Our target today is the GOLD domain-containing protein from Paenibacillus sp. MY03, possibly just one domain of it, and here is its sequence: MLLMSGGAKNYFGELSFRKGETFKISVVSENDVELEIGILSITTEQVFSDIVKSGEGEFTITIPEAGEYRIYVSDKDEQSTNFVMKLSKAIEGPIV

The binder is an antibody Fv, a VH paired with a VL, and we begin from this one: VH: QVQLVESGGGVVQPGGSLRLSCAASGFTFENIDLHWVRQVPGKGLEWVAIIRLGSSHTYYADSVQGRFTISRDNSKKTLFLRMNSLRAEDTAVYYCAKLDVRTLGIAYWGQGTLVTVSS VL: DIQMTQSPSTLSASVGDRVTITCRASQGIYNDLAWYQQKPGKAPKLLIYKASSLESGVPSRFSGSGSGTEFTLTITSLQPEDFATYYCQQNGLKSTFGQGTKVEIK

Predicted complex (target, then binder):
């Protein structure tokens, strides 16, 4: 479980996935802010994300290619907010 | 090969406007955070602005907030900095810079373009 | 906004010396800090990321340490090519650089 300010970081963590793995991020924010949440491929620099409105939601993906990824978060309303994320797979390496 | 090439610098009067361009190649342009960083000749680095991947989310240093606008044209793979209400303290070399998603540091820099604000 | 304060501003040293540069953040940044080297007329070069991780191709005489608000860059056995200006940078949403430390030959 990870507590973060919405404006503090865009990328964090490192996750290794196999092709076809299912991964989920669940988020709840303190405010009714719009967040973009997902993952970014380190190898291809491709982003896979969804917009979460009203401060609560999920991102789910079936991993299209094996490799290394980072968690991606963007505060679409340009306001600092705290949020809690739950990940269906543990992060490798430093959170930041 | 990542390449970043700045252009559009020049001499401008206080209160004037200028638009800088940064031509980019060698990476997936729209999916990466891009920065402007400036340096007064003989002085230190000052971060100016970031445009985040997805292009709609931007942040600015307090010293330029409300005067400068960072933007990008993904079809032309070009990053822009529109500078309005220019002041003498905005005189600097302006660098275009790219985040490295592996390190989360700014690993790729252009050669810079000089902006001189003088009356 | 997060202020980054470097010290010293200028440091005189000889080849072979151990050099330590300090960077202080105005609020906690965990390990989200990078160090850069810049030589005159050149763009900055990334040396250290995540406070202590060495960028590829950077000599092992460079090391970084610290977390939270206090960080150091250390150069053991200074070499002629290490005379340059060094910057720390917090890598948060609104990124900021320290004022720089010029390492000069004594």
């Amino acid at each position: 479980m990870l507590l973060m300010s919405g404006g503090a970081k865009n990328y964090f963590g490192e996750l290794s996935f196999r092709k076809g793995e299912t991964f989920k991020i669940s988020v709840v924010s303190e405010n009714d802010v719009e967040l973009e949440i997902g993952i970014l491929s380190i190898t291809t620099e491709q982003v896979f994300s969804d917009i979460v409105k009203s401060g609560e939601g999920e991102f789910t993906i079936t991993i299209p290619e094996a490799g290394e990824y980072r968690i991606y978060v963007s505060d679409k309303d340009e306001q600092s907010t705290n949020f809690v994320m739950k990940l269906s797979k543990a992060i490798e390496g430093p959170i930041v | 090969q990542v390449q970043l090439v700045e252009s559009g610098g020049g001499v401008v009067q206080p209160g004037g406007s200028l638009r800088l361009s940064c031509a980019a190649s060698g990476f997936t342009f729209e999916n990466i955070d891009l920065h402007w960083v400036r340096q007064v000749p003989g002085k230190g680095l000052e971060w100016v602005a970031i445009i985040r991947l997805g292009s709609s989310h931007t942040y600015y240093a307090d010293s330029v907030q409300g005067r400068f606008t960072i933007s990008r044209d993904n079809s032309k793979k070009t990053l822009f900095l529109r500078m309005n209400s220019l002041r003498a303290e905005d005189t600097a070399v302006y660098y275009c810079a790219k985040l490295d998603v592996r390190t989360l540091g700014i690993a790729y820099w252009g050669q810079g373009t000089l902006v001189t604000v003088s009356s | 906004d997060i202020q980054m304060t470097q010290s010293p501003s200028t440091l005189s040293a000889s080849v072979g010396d151990r050099v330590t540069i300090t960077c202080r953040a105005s609020q906690g940044i965990y390990n989200d800090l990078a160090w850069y080297q810049q030589k005159p007329g050149k763009a900055p070069k990334l040396l250290i990321y995540k406070a202590s991780s060495l960028e590829s191709g950077v000599p092992s005489r460079f090391s970084g340490s610290g977390s939270g608000t206090e960080f150091t860059l250390t150069i053991t056995s200074l070499q002629p090519e290490d005379f340059a200006t060094y910057y720390c940078q917090q890598n948060g949403l609104k990124s900021t650089f320290g004022q720089g430390t010029k390492v000069e030959i004594k």

I number residues sequentially along each chain shown. One caution covers everything that follows: the structures and the verdicts on binding are computed, and no experiment stands behind them.

So how does the starting design sit? Mostly on its VH. In CDR-H1, Asn31 packs against the target's Val47, Ile32 against Glu45, and Asp33 hydrogen-bonds to Asn10 and Tyr11. In CDR-H2, Arg52 bonds to the target's Asn10, Tyr72 and Ser74, Leu53 lies on Tyr11, Val47 and Tyr72, and His57 reaches Ser74 and Asp75. In CDR-H3, Lys98 forms a salt bridge with Glu45, Leu99 and Leu104 lean on Tyr11, and Val101 covers Leu40 and Ile42. The VL adds less: Asp32 pairs with the target's Lys9, and Leu93 rests on Gly7 and Ala8.

The first step is VH T58W + R102N. Thr58, in CDR-H2, only grazes the target's Glu78. Arg102, in CDR-H3, gives a backbone hydrogen bond to Arg70. The target is predicted to associate less readily with this variant than with the parent sequence, so the parent stays. The model offers no reliable placement for either new residue, so the contacts cannot tell us why, or which substitution matters.

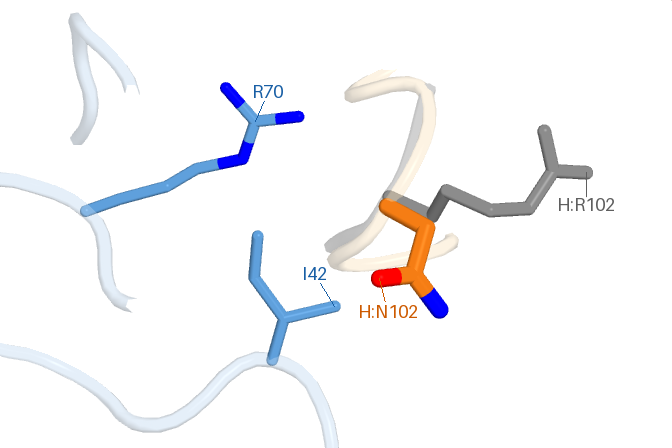
Close-up of VH R102N laid onto the earlier design's pose, with the old side chain in gray, the new one in orange and the target's Ile42 and Arg70 in blue. Throughout, dashed lines are the polar contacts of just the one model drawn; a bond that most other predictions lack is treated as absent in the text.

Next, VH R52Y + R102F. Arg52 hydrogen-bonds to the target's Asn10, Tyr72 and Ser74, and Arg102 is the same backbone partner of Arg70 as before. This variant is predicted to engage the target less strongly than the parent sequence does, and we set it aside. Again the modelled interface is too uncertain to read. One plausible factor is that tyrosine lacks arginine's charge and has less capacity for hydrogen bonding, in a place where Arg52 has three polar partners.

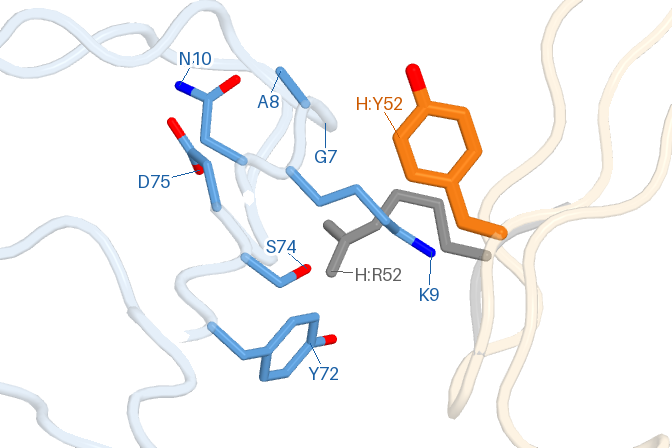
Close-up of VH R52Y, with the target's Gly7, Ala8, Lys9, Asn10, Tyr72, Ser74 and Asp75.

Now a single substitution, VH L53Y, in CDR-H2. Leu53 packs on the target's Tyr11, Val47 and Tyr72. So, L53Y versus the parent sequence: the two are predicted to bind about the same, and the parent is kept. Tyr53 holds on to Val47 and Tyr72, gives up Tyr11, and picks up Glu36 and Ser49, with hydrogen bonds to both. The likely reading is a trade, with new polar contacts making up for lost greasy ones.

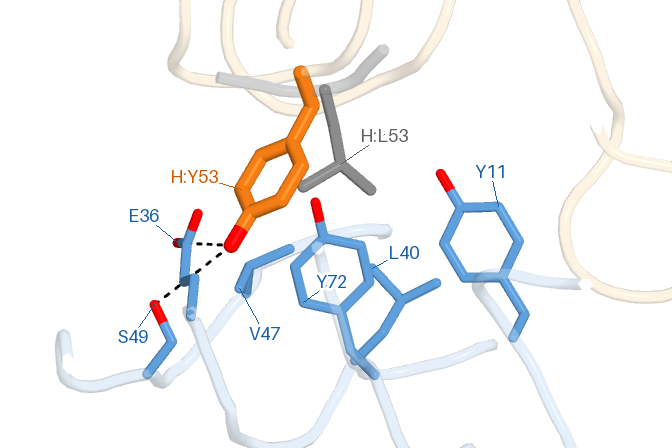
Close-up of VH L53Y, with the target's Tyr11, Glu36, Leu40, Val47, Ser49 and Tyr72.

The following step is VH F27I + K98P. Phe27, at the edge of CDR-H1, just brushes the target's Glu45. Lys98, in CDR-H3, forms a salt bridge with that same glutamate. For this variant, computed affinity is decreased relative to the parent sequence, which remains in place. No dependable contacts emerge for either new residue. Still, proline carries no charge, so it cannot replace lysine's salt bridge, and that may be part of the cost.

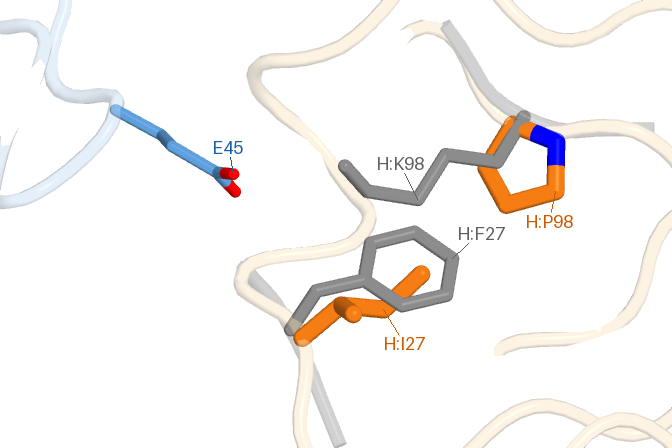
Close-up of VH K98P and F27I, with the target's Glu45.

We stay in CDR-H1 for VH T28I + D33E. Thr28 has only slight contact with the target's Thr44 and Glu45. Asp33 hydrogen-bonds to Asn10 and Tyr11 and packs on Tyr11. The target is predicted to associate far more readily with this variant than with the parent sequence, so both substitutions carry forward. Ile28 now packs on Glu45 and Gln46. Glu33 keeps Tyr11 and gains a salt bridge with Lys9, where opposite charges plausibly help. The whole pose shifts, though: Leu53 loses Val47, and on the VL, Asp32 no longer packs on Lys9. We cannot divide the credit between the two.

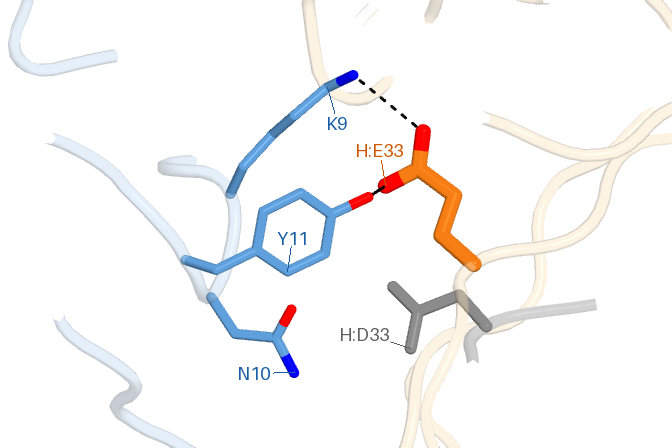
Close-up of VH D33E, with the target's Lys9, Asn10 and Tyr11.

From that new parent we move to CDR-H3, with VH L99I + D100S. Leu99 packs on the target's Tyr11, while Asp100 has no lasting contact with the target at all. This variant is predicted to engage the target more strongly than the parent sequence does, and both changes are carried forward. Yet Ile99 packs on Tyr11 just as leucine did, and Ser100 still touches nothing steadily. The one recorded gain is elsewhere, where VH His57 now hydrogen-bonds to the backbone of Gly7. The direct contacts don't explain the improvement.

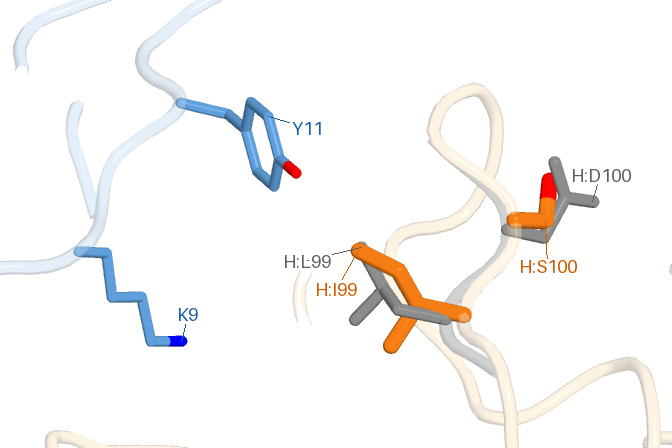
Close-up of VH L99I and D100S, with the target's Lys9 and Tyr11.

Next we touch both chains, with VH L104F + VL L93F. VH Leu104 packs on the target's Tyr11 and Arg70, and VL Leu93, in CDR-L3, packs on Ala8. So, this variant versus the parent sequence: it is predicted to bind much weaker, and we do not keep it. Phe104 actually touches more, namely Lys9, Tyr11, Leu40 and Tyr72, and Phe93 finds Gly7 and Glu78. But the pose moves, and CDR-H1 pays: Ile28 loses Glu45, and Asn31 loses its backbone bond to Tyr11. Larger rings may fit only by displacing contacts made elsewhere.

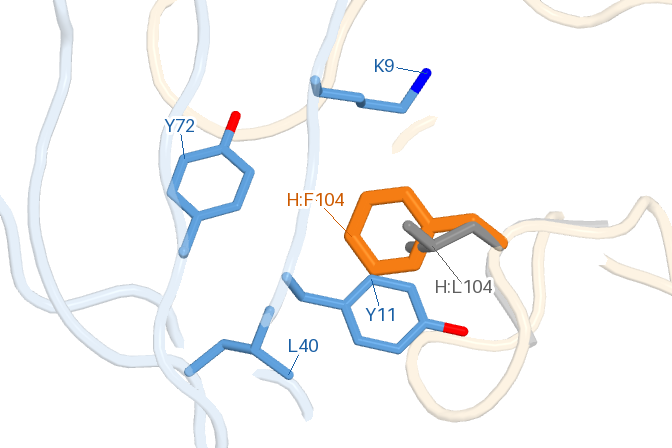
Close-up of VH L104F, the old binder laid onto the new pose, with the target's Lys9, Tyr11, Leu40 and Tyr72.

Back to VH position 53, alone this time, with L53S. In the current parent, Leu53 packs on the target's Asn10, Tyr11 and Tyr72, and its backbone bonds to Asn10. For L53S, computed affinity is increased relative to the parent sequence, and serine is carried forward. Ser53 gives up Tyr11 but hydrogen-bonds to Tyr72, and its backbone now reaches Ser74 as well as Asn10. Nearby, Arg52 turns to Ala8, while His57 drops its bond to Gly7. A small polar side chain probably suits these polar neighbors.

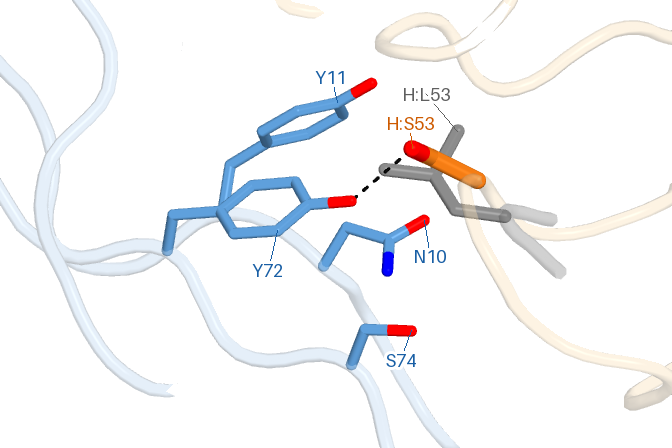
Close-up of VH L53S, with the target's Asn10, Tyr11, Tyr72 and Ser74.

Now VH N31L + L104V. Asn31 does a lot here: its backbone bonds to the target's Tyr11, its side chain bonds to the backbone of Glu45, and it packs on Val47. Leu104 covers Tyr11 and Arg70. The target is predicted to associate far less readily with this variant than with the parent sequence, which stays. The model gives no trustworthy contacts for either residue. Leucine's side chain cannot hydrogen-bond as asparagine's does, which may contribute, but the valine is a suspect too.

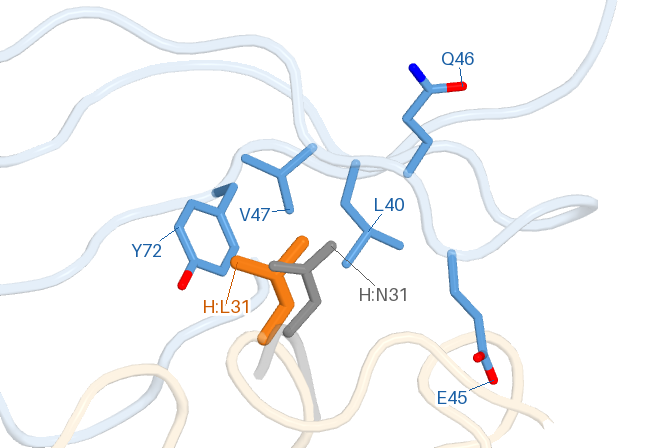
Close-up of VH N31L laid onto the earlier design's pose, with the target's Leu40, Glu45, Gln46, Val47 and Tyr72.

The next step is VH R102G + VL Y30L. Arg102 now packs on the target's Ile42, forms a salt bridge with Glu68, and keeps its backbone bond to Arg70. VL Tyr30, in CDR-L1, packs on Pro94. This variant is predicted to engage the target about as strongly as the parent sequence does, so the parent is retained. Gly102 keeps only the backbone bond, and Leu30 has just a faint touch on Val96. Perhaps the arginine side chain contributes little, although one substitution could be masking the other.

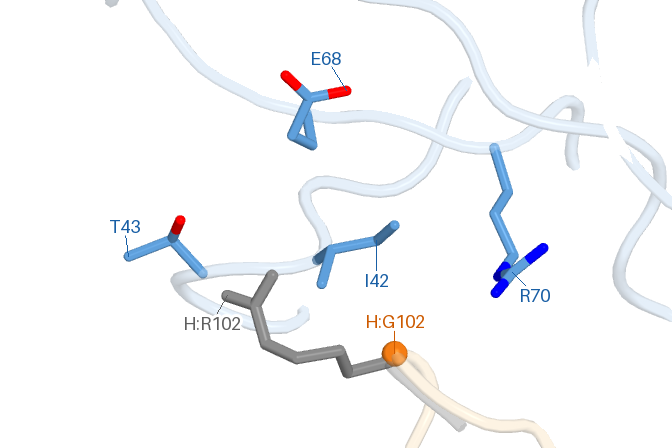
Close-up of VH R102G, with the target's Ile42, Thr43, Glu68 and Arg70.

Position 53 returns, in VH S53G + VL Y30V. Ser53 packs on the target's Asn10 and Tyr72, hydrogen-bonds to Tyr72, and bonds through its backbone to Asn10 and Ser74. VL Tyr30 packs on Pro94. So, this variant versus the parent sequence: it is predicted to bind much weaker, and it goes no further. Gly53 keeps backbone bonds to Asn10 and Tyr72 but has no side chain to pack with. VH Glu33 also lets go of Asn10, and Val30 makes no steady contact. Losing the serine side chain likely hurts, though the VL change shares the blame.

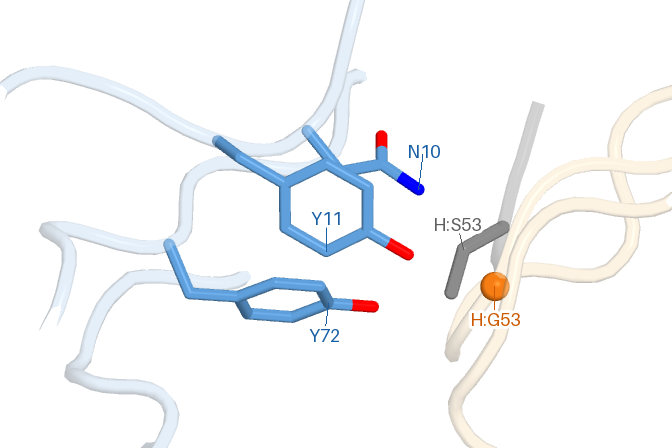
Close-up of VH S53G, with the target's Asn10, Tyr11 and Tyr72.

Then VH T103S + VL L93Y. Thr103, in CDR-H3, is only marginally in touch with the target's Arg70, and VL Leu93 packs on Ala8. Computed affinity is about matched to the parent sequence, and the parent is unchanged. Ser103 stays just as marginal, and Tyr93 still packs on Ala8. VH Arg52 does lose its packing on Ala8, with no visible penalty. The simplest inference is that little changes because the direct contacts are largely preserved.

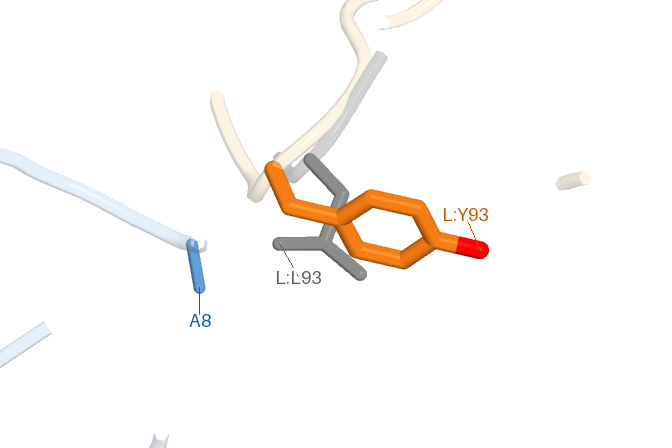
Close-up of VL L93Y, with the target's Ala8.

Another try at 53 is VH S53Q + L104V. Ser53 has the Asn10, Tyr72 and Ser74 contacts we just described, and Leu104 packs on the target's Tyr11 and Arg70. The target is predicted to associate far less readily with this variant than with the parent sequence, so serine and leucine remain. Gln53 packs only on Val47, with its hydrogen bonds gone. Val104 touches Lys9 and Tyr11 but not Arg70. The pose shifts, and Ile28 loses Glu45 and Gln46. Glutamine is polar too, so its larger size may be the trouble at 53, but we can't separate that from the valine.

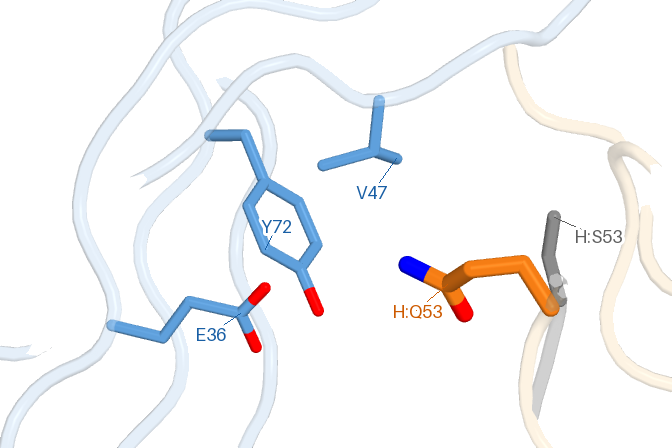
Close-up of VH S53Q, the old binder laid onto the new pose, with the target's Glu36, Val47 and Tyr72.

Next comes VH Y59R + R102F. Tyr59, in CDR-H2, hydrogen-bonds through its side chain to the backbone of the target's Gly7. Arg102 has its Ile42 packing, its Glu68 salt bridge and its backbone bond to Arg70. This variant is predicted to engage the target far less strongly than the parent sequence does, and we leave it behind. Neither new residue is placed with confidence. Losing the Glu68 salt bridge is not an adequate explanation by itself, since R102G loses it too and, in its pair, holds level.

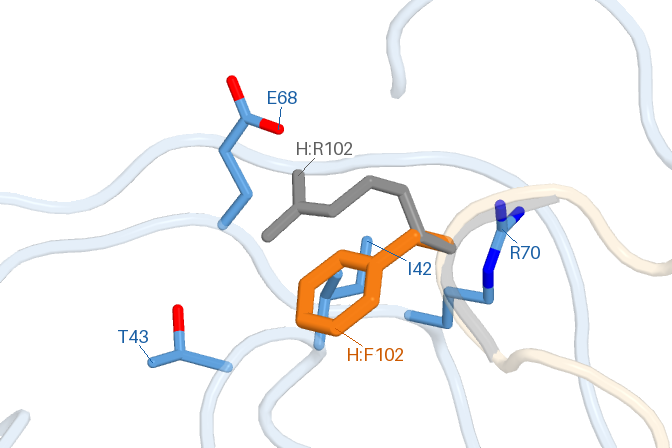
Close-up of VH R102F laid onto the earlier design's pose, with the target's Ile42, Thr43, Glu68 and Arg70.

And then VH S55W + T103N. Ser55, in CDR-H2, lies lightly against the target's Ser74 and Asp75, and Thr103 is at the fringe near Arg70. So, this variant versus the parent sequence: it is predicted to bind much weaker, and the parent stands. Neither Trp55 nor Asn103 makes a steady contact. The pose moves, costing Ile28 its hold on Glu45 and Asn31 its backbone bond to Tyr11. Tryptophan's bulk may be what this spot cannot absorb, though the pair leaves that open.

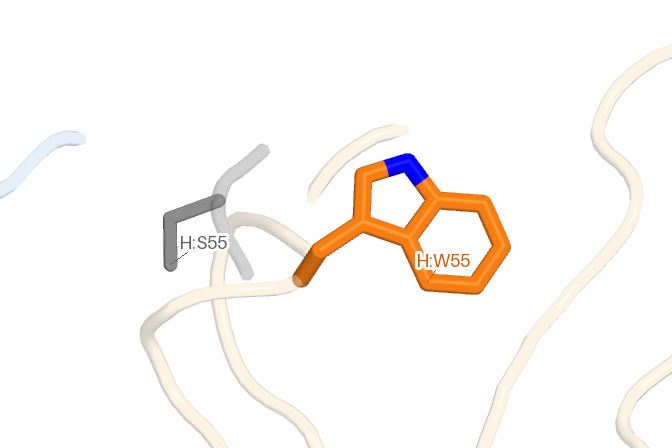
Close-up of VH S55W, the old binder laid onto the new pose, with no target residue close enough to be drawn.

That was the last step, so the overall best is the parent we now hold, which carries T28I, D33E, L99I, D100S and L53S, all in the VH. It is predicted to bind far better than the starting design: VH: QVQLVESGGGVVQPGGSLRLSCAASGFIFENIELHWVRQVPGKGLEWVAIIRSGSSHTYYADSVQGRFTISRDNSKKTLFLRMNSLRAEDTAVYYCAKISVRTLGIAYWGQGTLVTVSS VL: DIQMTQSPSTLSASVGDRVTITCRASQGIYNDLAWYQQKPGKAPKLLIYKASSLESGVPSRFSGSGSGTEFTLTITSLQPEDFATYYCQQNGLKSTFGQGTKVEIK

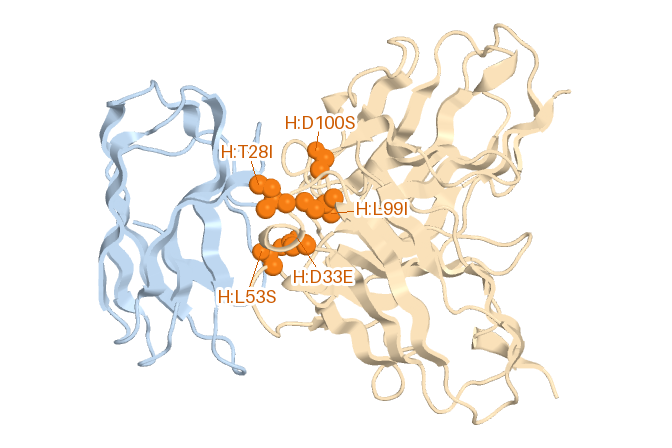
The whole final complex, with the target in pale blue, the binder in pale orange, and the side chains that differ from the start as orange spheres.

So what does this target want from a binder? The predictions favor a VH-led interface. In CDR-H1, they favor a greasy residue at 28 against Glu45 and Gln46 and a glutamate at 33 near Asn10 and Tyr11, though those two arrived together. Asparagine at 31 looks worth keeping, with bonds to Tyr11 and Glu45.

Position 53 gives the clearest lesson, because serine was tested alone there: small and polar is favored beside Asn10, Tyr72 and Ser74. Leucine and tyrosine rank level with each other in the starting design, while glycine and glutamine appear only in pairs that fare much worse.

In CDR-H3, the target's Tyr11 is met by aliphatic side chains at 99, 101 and 104. Leucine is the safe choice at 104, since phenylalanine and valine both sit in losing pairs. Lysine at 98 suits the acidic Glu45, and arginine at 52 suits this polar edge, each with the same doubt about paired changes. At 102 the side chain looks negotiable: glycine is tolerated, whereas asparagine and phenylalanine appear only in losing pairs.

On the VL, position 93 accepts leucine or tyrosine against Ala8, and Asp32 offers Lys9 an opposite charge. What the predictions advise against is bulk that finds no partner, as with tryptophan at 55, and any change that pulls CDR-H1 away from Glu45 and Tyr11. More contact at one position is no bargain if the rest of the interface has to move to allow it.